Scientist: How does a nanobody grip a helical surface that mixes greasy side chains with acids and bases? The target is a RelE/StbE family toxin from an Omnitrophica bacterium.

Target: MSYILLRAFVKKFDSYRAIEQKTIVEVIDDIKKYFETNQASHGLRIKKLFGKIYEARINIHLRIAFFRNKDVVKFFCLGNHSDIQRCLKSFRKLLK

Starting nanobody: EVQLVESGGGLVQAGGSLRLSCVASGITSSRYYEAWYRQPPGNERDWVATISYSKTNYADSVKGRFTVSRDNAKNTLYLQMNSLEPEDTATYYCWDLMIIIWGQGTLVTVSS

Modelled complex:
Amino acid sequence: MSYILLRAFVKKFDSYRAIEQKTIVEVIDDIKKYFETNQASHGLRIKKLFGKIYEARINIHLRIAFFRNKDVVKFFCLGNHSDIQRCLKSFRKLLK
Amino acid sequence: EVQLVESGGGLVQAGGSLRLSCVASGITSSRYYEAWYRQPPGNERDWVATISYSKTNYADSVKGRFTVSRDNAKNTLYLQMNSLEPEDTATYYCWDLMIIIWGQGTLVTVSS
């Protein structure tokens, strides 16, 4: 499995405080474990949005959007509901 | 093939110092956000310190005593630990955001 963080995700990650960054790291690690073991850790909430695009909810204000194709996982968006919707519009164009 | 390998742990008396190293091996891109975590015996893994480009952040319990740094030429992350206390006893792990892996850990034991 190959995991890639796109530039927009990294830029948004850098804008958070250390406590939020710690939480985001833990969820990223949980997502990796889920795909490598087919077992979700306690509290991990992943849902399929459409196609090969998924969302993991960190809390009511913070979510991660990622794309999975075969053995590649790309993290492309991080933020609240509005941030995710904005990223989905942009990312859809890149998939074409 | 990318691995993170921690080293530099050992037994040290309270008040002492250690420097931990985390070497990334294999083909890696630019390193960005890296962290030290620790797992005390019988407890959950706790965050210790992060370095993001040149910005550093520390857990309150280690602030002023620990310093995280990076040598990009050697592809190595460091944790300088000073004024060690028995509560610092743990297995120390490094983590890298761009690689998304944990190292194997290095044990630090601080005796009184």

Colleague: It must cover the hydrophobic parts without leaving polar groups unpartnered. The structures and outcomes here are unverified predictions from modelling, not measurements. Numbering is sequential along each chain.

Scientist: In the binder's CDR2, Tyr53 and Lys55 make no lasting contact, and Asn57 touches target Ala18. With Y53R, K55D and N57L, would binding get stronger?

Colleague: Yes, it is predicted to, and this becomes the working design. Arg53 forms a salt bridge with target Asp14, Asp55 meets Ala18, and Leu57 covers Ala18 and Ile19. Charge pairing and hydrophobic cover may both contribute.

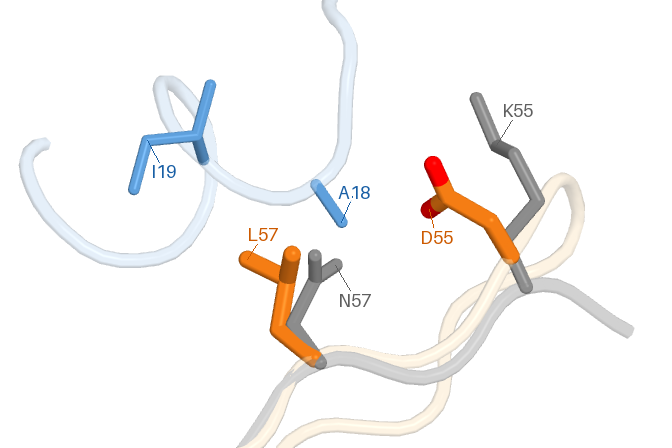
N57L and K55D near target Ala18 and Ile19, with old side chains gray, new ones orange and target residues blue. Throughout, dashed lines are the polar contacts of just the one model drawn; only those that persist from model to model count as bonds in the text.

Scientist: Do Y32R, R53P, L57R and I100A disrupt association? Besides those CDR2 contacts, Tyr32 touches target Val10 and Asp14, while Ile100 touches Leu5 and hydrogen-bonds to Lys32 through its backbone.

Colleague: Yes, severely in the model, which finds no reliable placement. Losing a salt bridge and hydrophobic cover together could explain it.

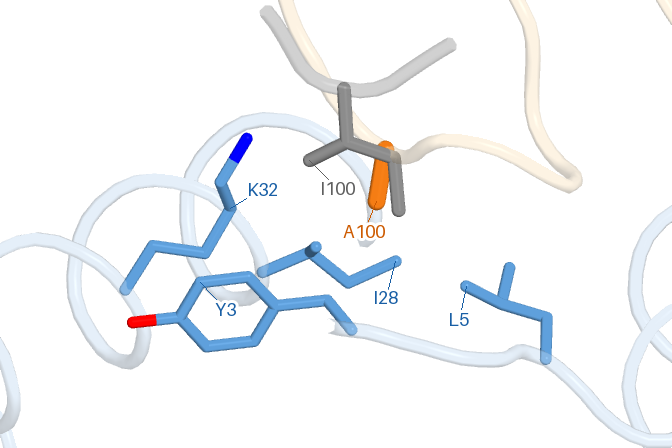
I100A near target Tyr3, Leu5, Ile28 and Lys32.

Scientist: Tyr33, in CDR1, lies against target Phe13, Gln21, Lys22 and Val25. Could Y33I boost binding?

Colleague: No, predicted binding falls sharply, and the orientation becomes uncertain. A short, branched side chain probably cannot span what the ring does.

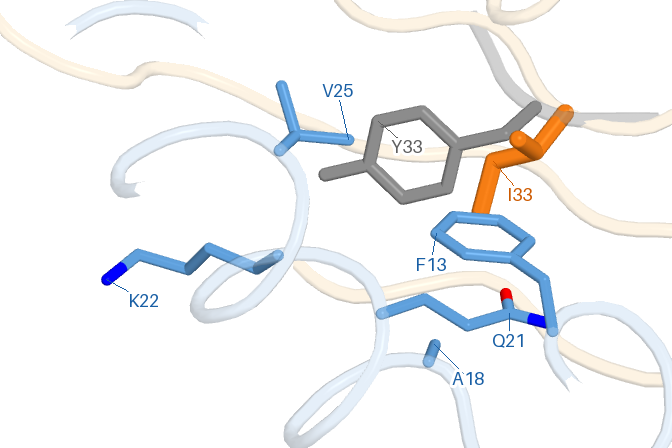
Y33I near target Phe13, Gln21, Lys22 and Val25.

Scientist: Would R53H, replacing the salt bridge partner of target Asp14, strengthen binding?

Colleague: No, it is expected to weaken. His53 touches and hydrogen-bonds to Asp14, but a mostly neutral ring presumably offers less than arginine's charge.

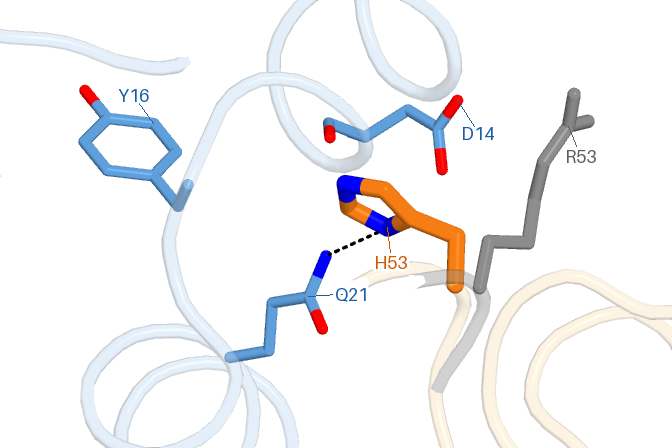
R53H near target Asp14, Tyr16 and Gln21.

Scientist: Leu97, in CDR3, touches target Leu5 and Phe13. Does L97F disrupt association?

Colleague: No, modelled association is promoted, so Phe97 joins the working design. It keeps both contacts and adds target Phe9 and Val10, apparently filling this hydrophobic patch better.

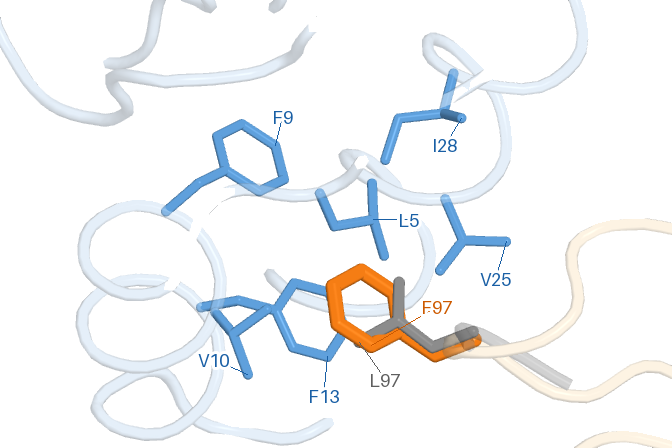
L97F near target Leu5, Phe9, Val10 and Phe13.

Scientist: Could Y32M, R53L, L57Y and I100N boost binding? The old residues meet target Val10 and Asp14, Asp14, Ala18 and Ile19, and Tyr3 and Lys32, respectively.

Colleague: No, the prediction is far worse, with no dependable arrangement. Losing the Arg53 charge may contribute, but four simultaneous mutations obscure the cause.

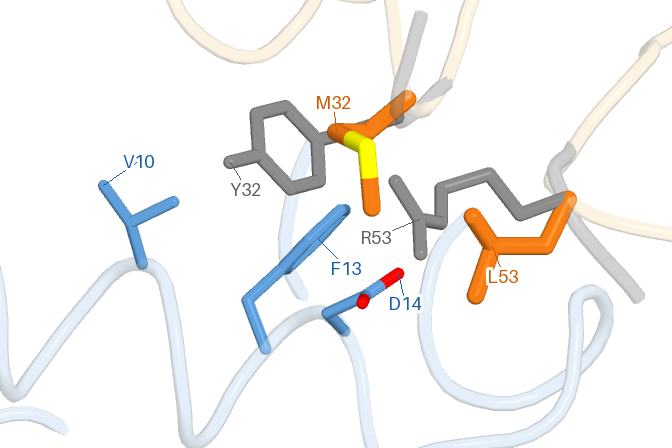
Y32M and R53L, overlaid on the earlier pose, near target Val10, Phe13 and Asp14.

Scientist: Would Y33E strengthen binding, given that the ring touches target Lys22 alongside Phe13, Gln21 and Val25?

Colleague: No, it is predicted to weaken greatly, leaving the complex undefined. Any attraction to lysine seems unable to compensate for putting a charge against hydrophobic neighbours.

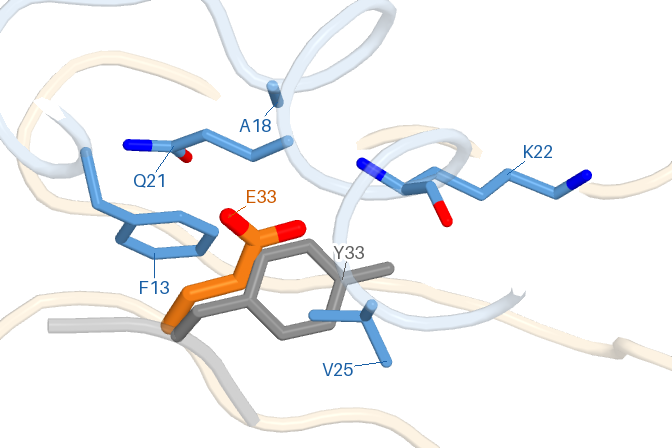
Y33E, overlaid on the earlier pose, near target Phe13, Lys22 and Val25.

Scientist: Ser52 grazes target Ala18 and Gln21, Asp55 bonds to Arg17 and the Ala18 backbone, and Leu57 covers Ala18 and Ile19. Do S52N, D55S and L57A disrupt association?

Colleague: Yes, markedly, by prediction. Asn52 hydrogen-bonds to target Gln21, but Ser55 and Ala57 only brush Ala18. The lost salt bridge and hydrophobic cover probably outweigh the gain.

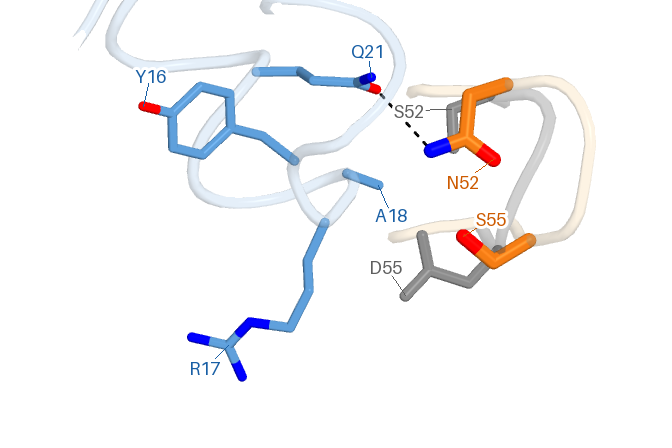
S52N and D55S near target Arg17, Ala18 and Gln21.

Scientist: Could Y33W boost binding, with a larger ring against target Phe13, Gln21, Lys22 and Val25?

Colleague: No, computed binding declines. Trp33 keeps all four contacts, but binder Asp55 loses its bond to the target's Ala18 backbone. Perhaps the bulk displaces CDR2.

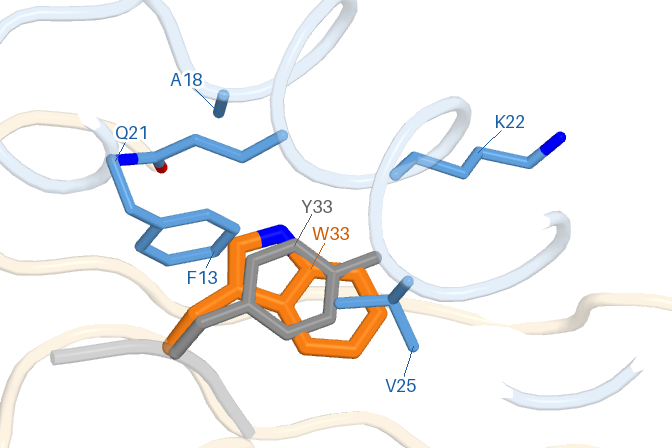
Y33W near target Phe13, Gln21, Lys22 and Val25.

Scientist: Arg53 pairs with target Asp14, and Phe97 nestles among Leu5, Phe9, Val10 and Phe13. Would R53Y with F97Y strengthen binding?

Colleague: No, it is expected to be much weaker, with no trustworthy placement. Removing the salt bridge or burying a hydroxyl could be responsible.

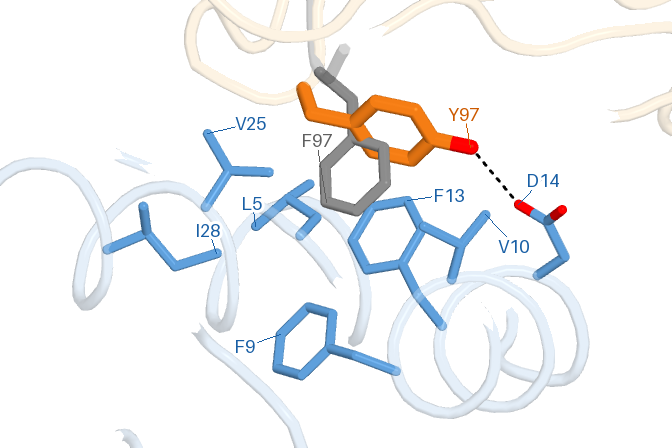
F97Y near target Leu5, Phe9, Val10 and Phe13.

Scientist: Ser54 skims target Tyr16, Arg17 and Ala18, while Ile99 has no regular partner. Do S54R and I99V disrupt association?

Colleague: No, predicted association improves, and both enter the working design. Arg54 hydrogen-bonds to the target's Asp14 backbone and lies along Arg17. Val99 stays uninvolved, so arginine is the likelier contributor, though it isn't isolated.

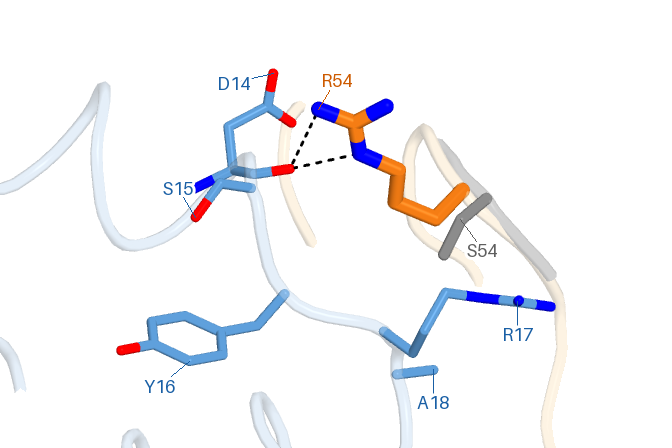
S54R near target Asp14, Tyr16 and Arg17.

Scientist: Ser52 now hydrogen-bonds to target Gln21, and Ile100 touches Leu5 and Ile28, with its backbone bonded to Lys32. Could S52N and I100D boost binding?

Colleague: Yes, the model favors them, and both are carried forward. Asn52 keeps the bond and rests against target Gln21, while Asp100 trades hydrophobic contacts for a salt bridge with Lys32. Either could account for the gain.

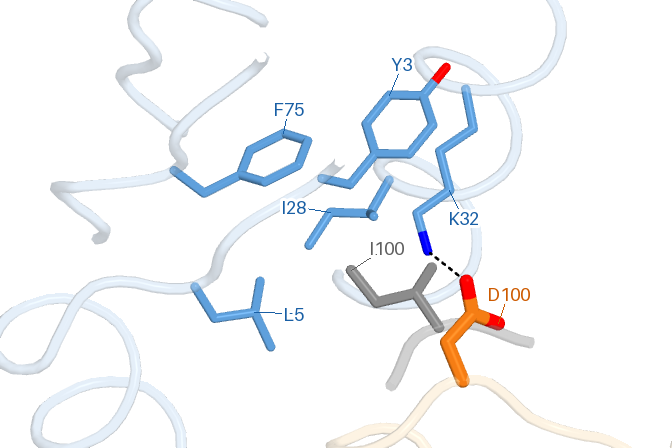
I100D near target Leu5, Ile28 and Lys32.

Scientist: Tyr32 touches target Val10, Phe13 and Asp14, and its backbone bonds to Gln21. Ile101 has no stable contact. Would Y32V with I101M strengthen binding?

Colleague: No, predicted binding stays about the same, as does the working design. Val32 loses only target Val10, and Met101 finds no partner, suggesting this ring is dispensable.

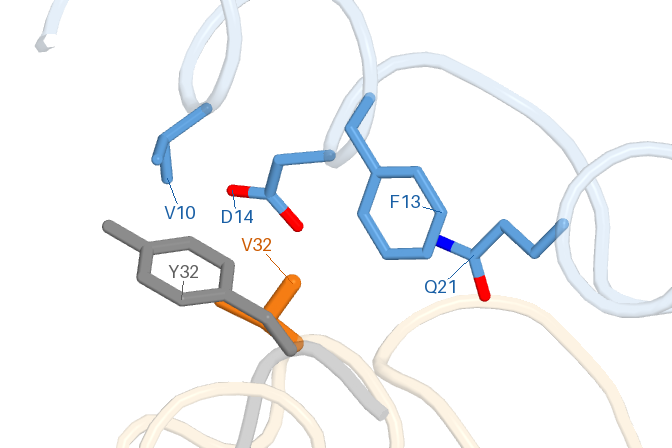
Y32V near target Val10, Phe13, Asp14 and Gln21.

Scientist: Leu57 touches target Ala18, Ile19 and Lys22, and Asp100 pairs with Lys32. Do L57E and D100I disrupt association?

Colleague: Yes, heavily, according to the prediction. Ile100 reaches target Leu5, Ile28 and Phe75 and regains its backbone bond to Lys32. Glu57, however, sets a charge against Ala18 and Ile19, which may be costly.

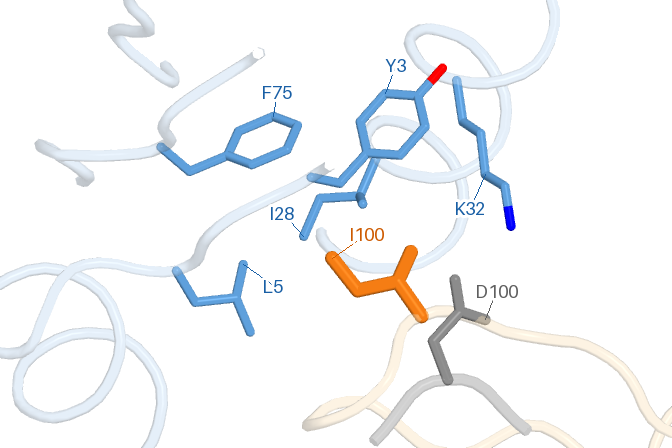
D100I near target Leu5, Ile28, Lys32 and Phe75.

Scientist: Could S30E, D55S, D100I and I101M boost binding? Ser30 and Ile101 lack consistent contacts, Asp55 touches target Arg17 and bonds to the Ala18 backbone, and Asp100 pairs with Lys32.

Colleague: Yes, modelled binding rises, making this the working design. Ile100 again meets target Leu5, Ile28 and Phe75. Binder Arg54 gains a salt bridge with target Asp14 and a bond to the Tyr16 backbone, while binder Tyr37 hydrogen-bonds to Glu26. Glu30, Ser55 and Met101 make little or no contact. Credit can't be divided, but D100I and D55S also appeared in poorer designs, casting suspicion on the accompanying loss of Leu57.

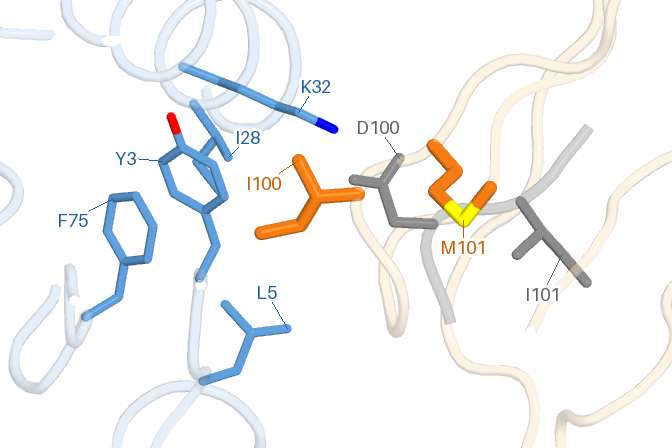
D100I and I101M near target Leu5, Ile28, Lys32 and Phe75.

Scientist: Tyr33 still spans target Phe13, Gln21, Lys22 and Val25, and Asn52 bonds to Gln21. Would Y33R with N52Q strengthen binding?

Colleague: No, it is predicted to weaken drastically, with no convincing orientation. Losing Tyr33 fits the earlier pattern, although the longer Gln52 might also interfere.

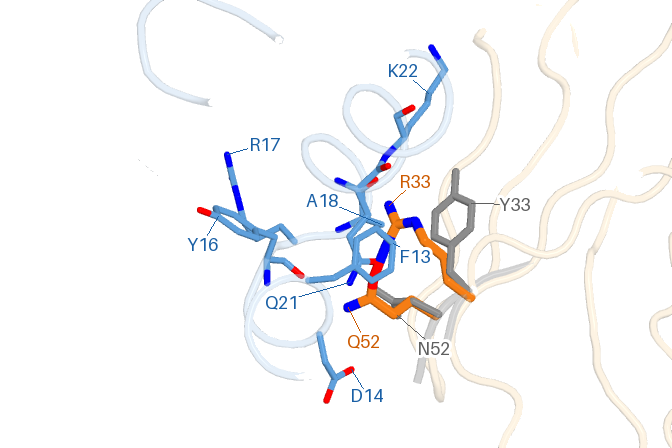
Y33R and N52Q, overlaid on the earlier pose, near target Phe13, Gln21 and Lys22.

Scientist: Which design comes out best overall?

Colleague: The one completed by S30E, D55S, D100I and I101M. Its interface is confidently modelled, and its predicted binding is far better than at the start.

Final nanobody: EVQLVESGGGLVQAGGSLRLSCVASGITSERYYEAWYRQPPGNERDWVATINRRSTLYADSVKGRFTVSRDNAKNTLYLQMNSLEPEDTATYYCWDFMVIMWGQGTLVTVSS

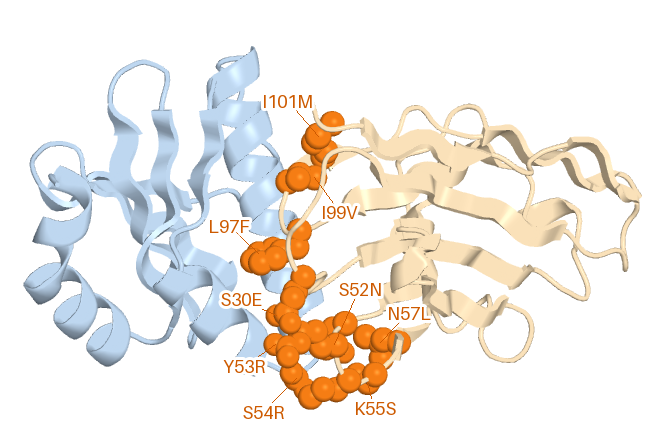
The final complex, with the target pale blue, the binder pale orange and side chains differing from the start as orange spheres.

Scientist: So what does this target want from a binder?

Colleague: The predictions favor a hydrophobic centre with polar partners around it. Binder Tyr33 covers target Phe13 and Val25, Phe97 fills the patch around Leu5 and Phe9, and Leu57 shields Ala18 and Ile19. Arg53 and Arg54 pair with target Asp14, and Asn52 bonds to Gln21. Binder position 100 accepts isoleucine against the hydrophobic residues or aspartate facing target Lys32, while position 32 tolerates valine. Binder Trp47, Trp95, Met98 and Trp102 also make contact, but were never varied.

The predictions argue against replacing binder Tyr33, even with tryptophan, or removing the charge at 53. With less certainty, because other mutations came along, they also disfavor a small or charged residue at 57 and a hydroxyl on the ring at 97.